A serine in one of the target's loops offers its backbone to a binder, amid a site built mostly from helices, where leucines and a methionine lie among glutamates and arginines. The target is a CMP/dCMP-type deaminase domain-containing protein from Dikarya.

Target sequence: MTVKSDIAVPSSSSSSSQQQQQQQQQRDSDTAYRRDPVTLSGGHSPSTLLRTFLTTTLSRIVPLTQAGVNSGAKVFGAAIFDKHNSDSGLLKEVTVGTNTETASPLLHGEIQTIQQFYAMPRSERPDAKDTVFFATHEPCSLCLSGITWGGWDNFFYLFTYEDTRDAFSIPHDIRILEEVFRVPSACAHETASDLARRPLYRAHNAFFSSYSCAELLAMIPESEDGRGELVEMWDEVRRVYGTLAEGYRESKDRGGADIPLA

The starting design is an 80-residue minibinder: SLDEELTRSAERAVRRLSRLGRREIVMVKTKSGVYVVAGGVVVKLQSLPPADKRRLAELFREVARTGDSRAAARFFRSLR

Here is the predicted structure of the unmutated complex.
């Protein structure tokens, strides 16, 4: 995915050169900020990153999230890893967290985890830029800002906004981005179709560069040893989160915890 | 069974290392089988040949007894 900033757009045969120039300038700008996962992680391969995220999700995050769901919290979790240390061939865990919206509606899994990170003694806490940020679900607008203010130049996530809406029946993250932040251009030439095609946030920007686990998997050659086991672990993550989602829906249907956007 | 003995030995190894504050061996039980991560390698225990299952069970018992995971880690890397 190399930036090709010197590739000139051919002479336009299309109807609007201004709109095409604006779209190309946005794509070029996004590409210019893109930093690859090896750079973002301090030298770790996509397979090491994906192995770390899937293993940590199943062994560390899920037990916390299950307890949270039993008390009425949502299924979202996060983890922070040290770029410069390994354990069992995985990035070393700094902290892991889960949604605690039962205590405060702002305590999404990411925000809870960020607060745990900054509550660590200064002598034991790495700088945010020396860590990798992982969320089980694509971060909402609150958490995108939280990650940015918290000083991370990176984040990675497993489930997308579409997964959260469609498979988890929690539409709020994508709806907030669509309703509050995706503002129509004042320029008369932006159509409704153009607006609908704009990304909900910039995955690669001056503050951070971010990737999904699907993007990480696509970077791993199909012939690489251990890839098949990662796919099997990911299938188990899907199954486990299906069960967690059912538990949350049952809690919500009973009029469970006092969460404004349940 | 050999699978049950292997799983129990892995559980003991993980518990020993956990009491020492270490996560050199990570175990995840799933519907499709038991996965263990060590030495940077993910292994589905049930899919191993019987000789590898027996060897690994011995290595896990040694970890549980001594707290030394180096031989187990080397074995996992050899399965790559």
């Amino acid at each position: 995915m190399t930036v090709k900033s010197d590739i000139a757009v051919p002479s336009s045969s299309s109807s609007s050169s201004q709109q095409q120039q604006q779209q190309q300038q946005q794509r070029d700008s996004d590409t210019a900020y893109r930093r690859d996962p090896v750079t973002l992680s301090g030298g770790h391969s996509p397979s090491t990153l994906l192995r770390t995220f899937l293993t940590t999700t199943l062994s560390r995050i899920v037990p916390l999230t299950q307890a949270g769901v039993n008390s009425g919290a949502k299924v979202f979790g996060a983890a922070i890893f040290d770029k410069h240390n390994s354990d069992s061939g995985l990035l070393k865990e700094v902290t892991v967290g889960t949604n605690t919206e039962t205590a405060s509606p702002l305590l999404h899994g990411e925000i809870q985890t960020i607060q745990q990170f900054y509550a660590m003694p200064r002598s034991e806490r790495p700088d945010a830029k020396d860590t990798v940020f992982f969320a089980t679900h694509e971060p909402c607008s609150l958490c995108l800002s939280g990650i940015t203010w918290g000083g991370w130049d990176n984040f990675f996530y497993l489930f997308t906004y579409e997964d959260t809406r469609d498979a988890f029946s929690i539409p709020h993250d994508i709806r907030i981005l669509e309703e509050v932040f995706r503002v129509p251009s004042a320029c008369a030439h932006e159509t409704a179709s153009d607006l609908a095609r704009r990304p909900l946030y910039r995955a690669h920007n001056a503050f951070f560069s971010s990737y999904s686990c699907a993007e990480l998997l696509a970077m791993i050659p199909e012939s690489e040893d251990g890839r098949g086991e990662l796919v099997e672990m990911w299938d188990e993550v899907r199954r486990v989160y299906g069960t967690l989602a059912e538990g949350y829906r049952e809690s919500k249907d009973r009029g469970g915890a006092d969460i404004p956007l349940a | 069974s050999l699978d049950e003995e292997l799983t129990r030995s892995a559980e003991r190894a993980v518990r020993r290392l956990s009491r020492l504050g270490r996560r050199e061996i990570v175990m995840v039980k799933t519907k499709s089988g038991v996965y263990v991560v060590a030495g940077g390698v993910v292994v589905k225990l049930q899919s191993l040949p019987p000789a590898d299952k027996r060897r690994l069970a011995e290595l896990f018992r040694e970890v549980a007894r001594t707290g030394d995971s180096r031989a187990a880690a080397r074995f996992f890397r050899s399965l790559r």

All structures and effects on binding described here come from computation, not from experiment.

That serine, Ser88, hydrogen-bonds backbone to backbone with binder Gly40. The binder's strands lay Val26, Val28 and Val37 against target Thr55, Leu58 and Leu90, while its Thr30, Tyr35, Val42 and Lys44 meet the acidic helical stretch from Glu229 to Glu236. Each round edits the template, meaning the best design so far.

The first round makes R80E, and predicted binding is about unchanged. Arginine and glutamate both rest against target Asp225, which suggests that charge matters little here. Binder Val42 loses its contact with target Met233, and the edit is not kept.

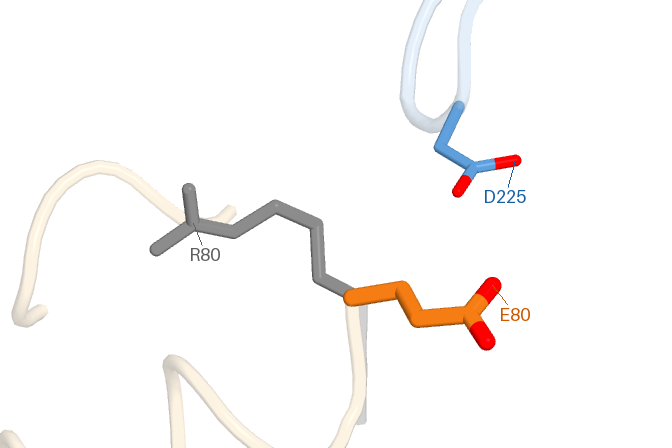
R80E beside target Asp225, with the old side chain in gray, the new one in orange and the target in blue. Throughout, dashed lines are the polar contacts of just the one model drawn; the text counts only contacts that most of the models share.

S1Q also leaves the expected strength where it was. Neither serine nor glutamine makes a lasting contact from the binder's amino terminus, and the template stays the same.

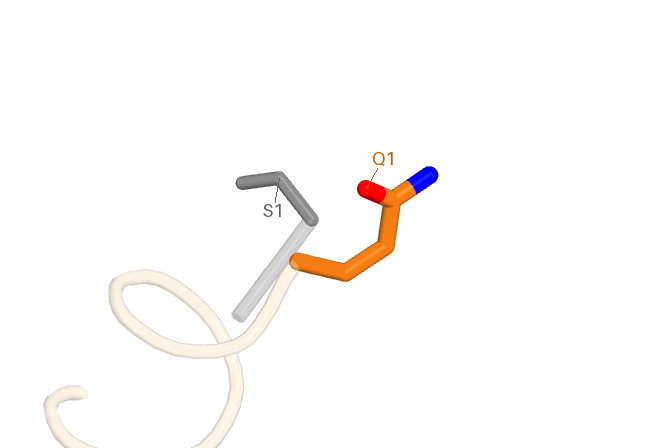
S1Q, with no target residue near enough to draw.

With Y35H, the design is expected to be a weaker binder. Tyr35, on the binder's second strand, hydrogen-bonds to target Glu232 and lies against both Glu232 and Met233. The variant cannot be placed reliably, but a smaller, more polar ring plausibly covers this surface less well.

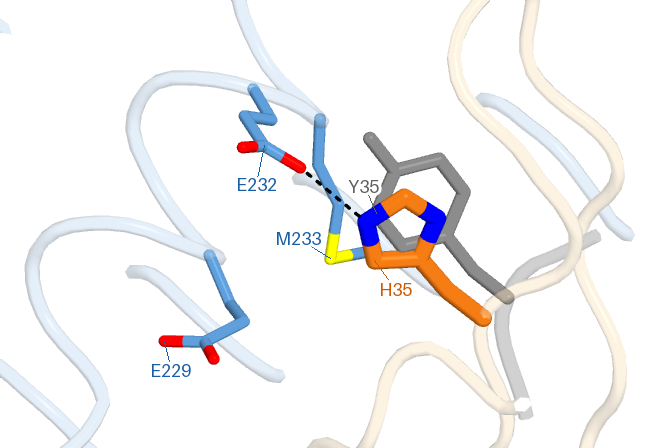
Y35H with target Glu229, Glu232 and Met233.

V26T is expected to give a much weaker binder. Val26, on the binder's first strand, presses against target Thr55. Threonine keeps the branched shape but trades a methyl for a hydroxyl, so although its placement is uncertain, the likely cost is a polar group in a spot suited to hydrocarbon.

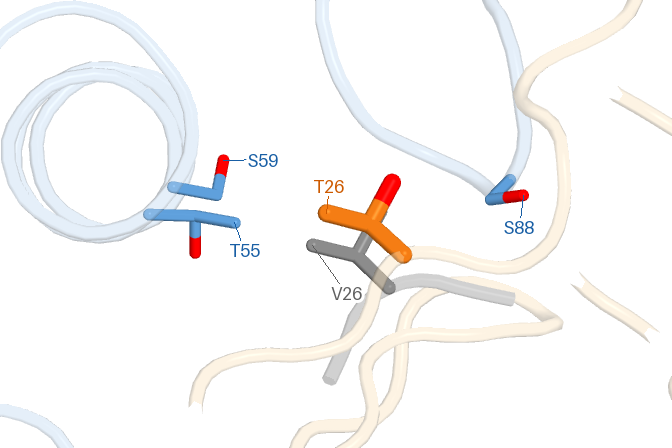
V26T with target Thr55, Ser59 and Ser88.

The next round pairs V26Q/A38Y, and a far weaker binder is predicted. Glutamine replaces the valine against target Thr55, while tyrosine adds bulk where binder Ala38 only grazes target Ser88. No dependable arrangement emerges. The loss fits a nonpolar preference at position 26, though either edit could be responsible.

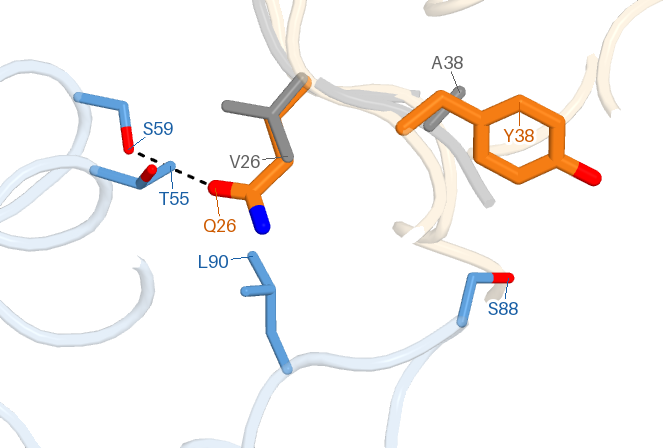
V26Q/A38Y with target Thr55, Ser59, Ser88 and Leu90.

R23A/G40A is expected to weaken the binder. In the template, both loop residues make backbone hydrogen bonds with target Ser88, and Arg23 sits near the like charge of target Arg60. The variant's contacts are unresolved. Alanine may restrict a backbone shape that glycine allows, but that cannot be separated from losing the arginine.

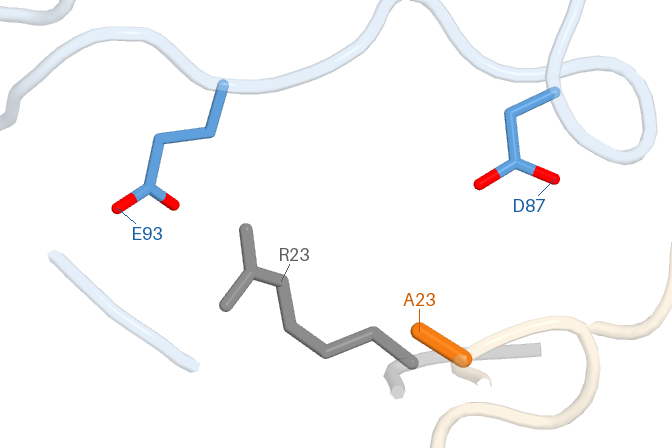
R23A with target Asp87 and Glu93.

After G39T, the design is expected to bind about as well as the template. Binder Gly39 only brushes target Ser88, whereas Thr39 forms a main-chain hydrogen bond with it. Elsewhere, binder Tyr35 gains target Glu229, but both Tyr35 and Val42 lose Met233. These shifts may cancel, and the edit is set aside.

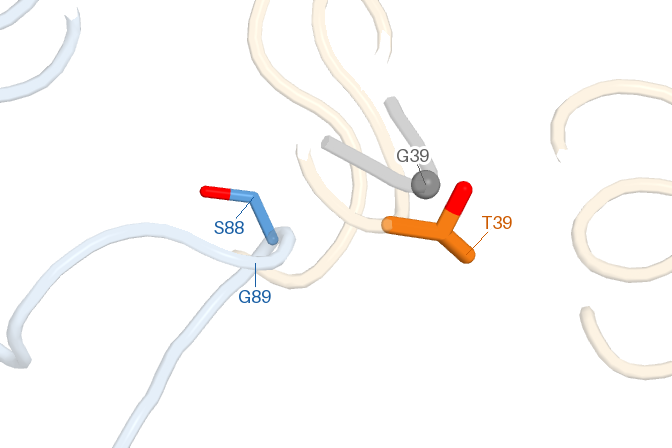
G39T with target Ser88 and Gly89.

A much weaker binder is expected from Y35A/K44S. It removes two partners of target Glu232: the ring of Tyr35 and the salt bridge from Lys44 on the binder's third strand. The short replacements have no reliable placement and probably cannot reach as far. Each edit's share of the loss is unknown.

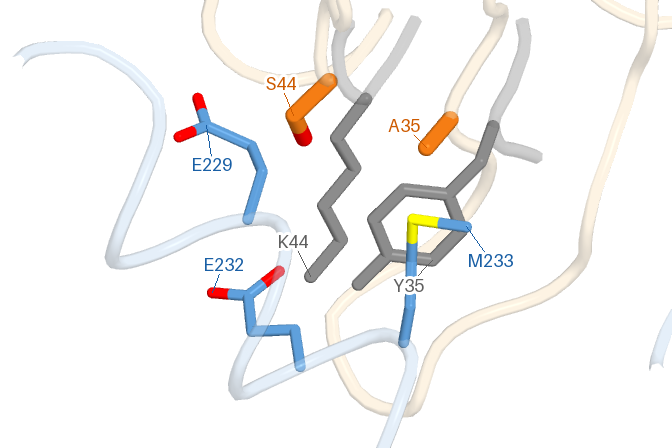
Y35A/K44S with target Glu229, Glu232 and Met233.

E24I yields a design expected to be a weaker binder. Glu24 sits in a binder loop near target Asp87, so removing its negative charge might seem helpful. The isoleucine's position is uncertain, and the contacts do not explain the result.

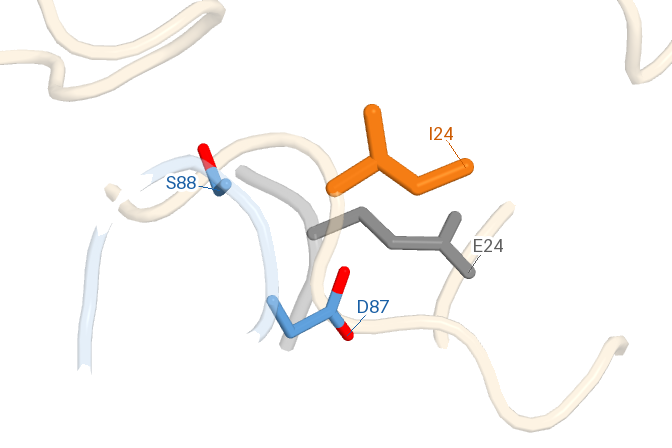
E24I with target Asp87 and Ser88.

For T30H, the prediction is a far weaker binder. Thr30, on the binder's first strand, fits against target Glu236. Histidine's ring may be too bulky so close to the helix, although there is no trustworthy model of the variant to confirm it.

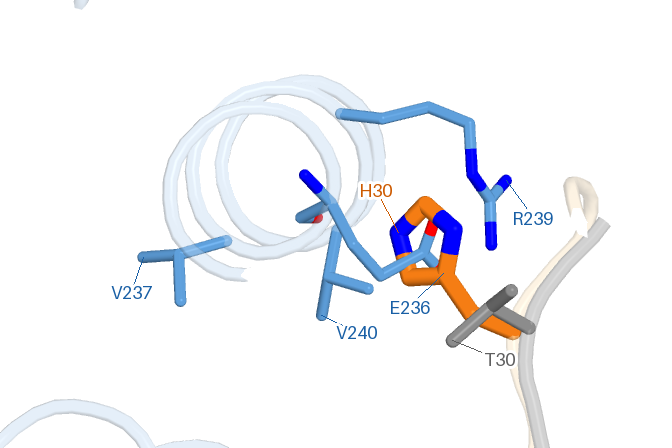
T30H laid onto the earlier design's pose, with target Glu236, Val237, Arg239 and Val240.

The A38K variant is expected to be a weaker binder. Ala38, on the binder's second strand, makes only glancing contact with target Ser88, and the lysine cannot be located with confidence. Together with the earlier variant carrying tyrosine here, this hints that there is little room for a large side chain.

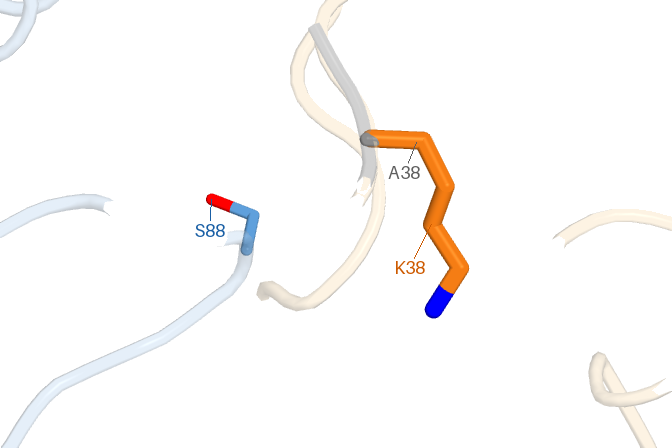
A38K with target Ser88.

With Y35F, the design is expected to be a much stronger binder, and it becomes the template. Phenylalanine gives up the hydrogen bond to target Glu232, keeps the packing against Glu232 and Met233, and adds Glu229. Read alongside the histidine and alanine variants, this suggests that the position needs a large nonpolar ring over the methionine and the glutamates' hydrocarbon stems. The hydroxyl may cost more to pull out of water than its bond repays.

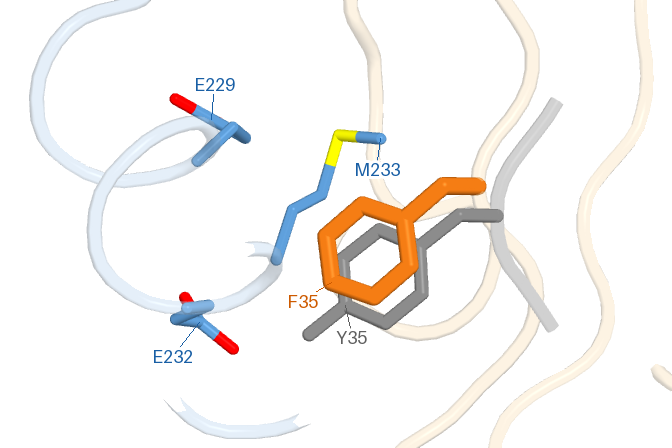
Y35F with target Glu229, Glu232 and Met233.

R23V, made on the Phe35 template, is expected to give a much weaker binder. Valine avoids the like charge of target Arg60 and touches Asp87, but the backbone hydrogen bond to Ser88 disappears. As the earlier alanine variant also suggests, a long positive side chain may suit this spot, perhaps because target Asp87 and Glu93 are nearby.

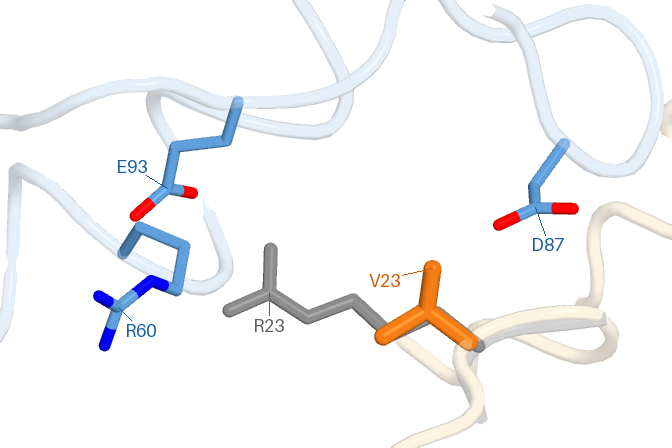
R23V with target Arg60, Asp87 and Glu93.

A stronger binder is expected from K31R/A73E, and both edits join the template. Binder Arg31, like the lysine, lies against target Arg239 despite their shared charge. On the binder's third helix, Glu73 hydrogen-bonds to target Ser88 where alanine had no steady contact, and binder Val42 gains target Gly226. The new hydrogen bond is a plausible cause, but neither edit is tested alone.

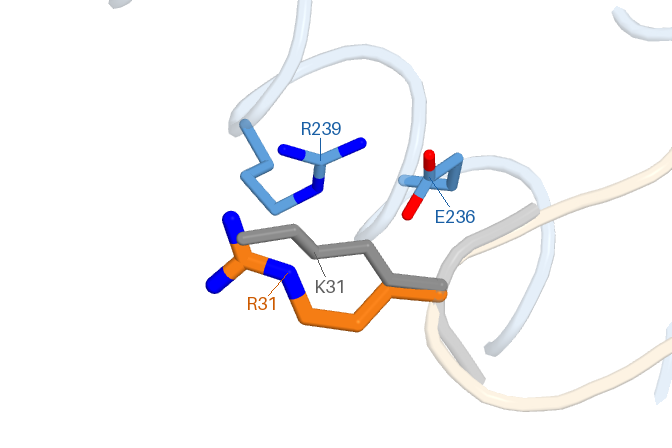
K31R with target Glu236 and Arg239.

R80Y is expected to make a stronger binder and is carried forward. In this template the terminal arginine hardly reaches target Asp225, whereas tyrosine settles against both Asp225 and Gly226. Since glutamate made little difference here, the gain probably reflects a flat ring covering the loop more than any charge effect. Meanwhile binder Glu24 is no longer close to target Asp87, and binder Val42 lets go of Gly226.

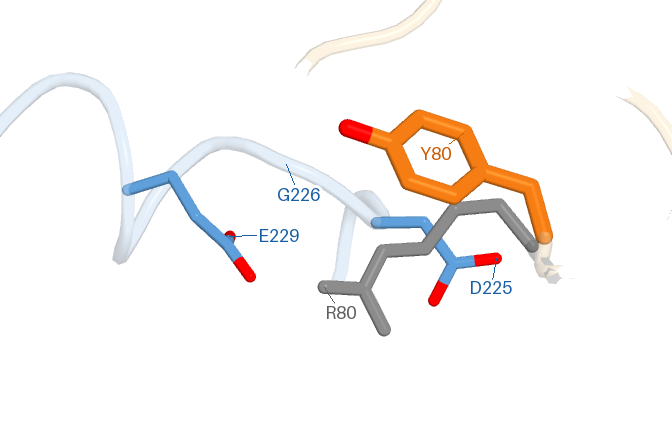
R80Y with target Asp225, Gly226 and Glu229.

After R31D/V37Y, the design is expected to be a far weaker binder. In the template, binder Arg31 makes a backbone hydrogen bond to target Glu236 and leans on Arg239, while binder Val37 nestles against target Arg51 and Leu90. The variant has no clear binding arrangement. Tyrosine may overfill the valine's space, or aspartate may be too short and too acidic beside Glu236.

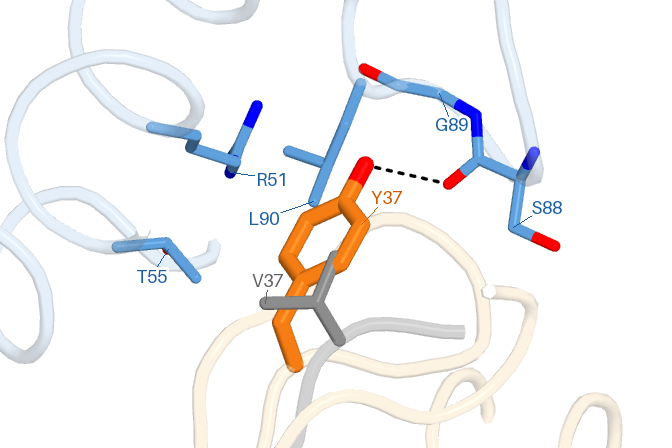
V37Y with target Arg51, Thr55, Ser88, Gly89 and Leu90.

The best design overall carries K31R/Y35F/A73E/R80Y. It is expected to be a much stronger binder than the start, and its interface is modelled with confidence.

Final sequence: SLDEELTRSAERAVRRLSRLGRREIVMVKTRSGVFVVAGGVVVKLQSLPPADKRRLAELFREVARTGDSRAAERFFRSLY

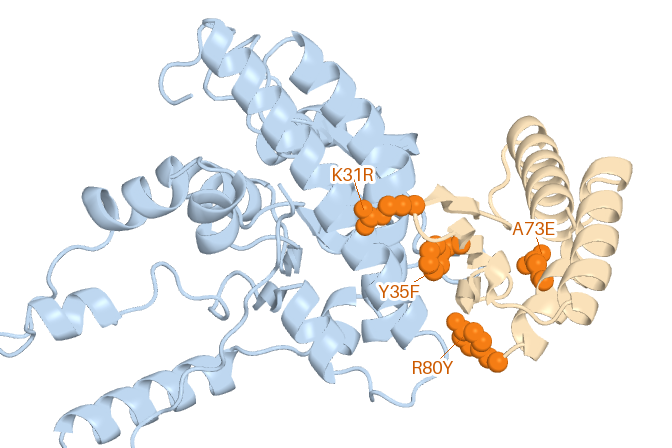
The whole final complex, with the target in pale blue, the binder in pale orange and the side chains that differ from the start as orange spheres.

Against this target, the predictions favor a compact, mostly nonpolar strand face with polar contacts around it. The clearest preference is phenylalanine at binder position 35, over target Glu229, Glu232 and Met233, with binder Lys44 supplying a salt bridge to Glu232. Valines at 26, 28, 37 and 42 and threonine at 30 complete the face, though 28 and 42 are never varied. Tyrosine at 80 suits the target's Asp225 and Gly226.

Around target Ser88, the favored design makes hydrogen bonds from Glu24, Gly40 and Glu73, and its Arg23 forms a salt bridge with target Glu93. Binder Glu73 and Arg31 are supported only as a pair. The predictions argue against polar side chains at 26, smaller ones at 23 or 35, isoleucine at 24, and added bulk at 30, 38 and possibly 37.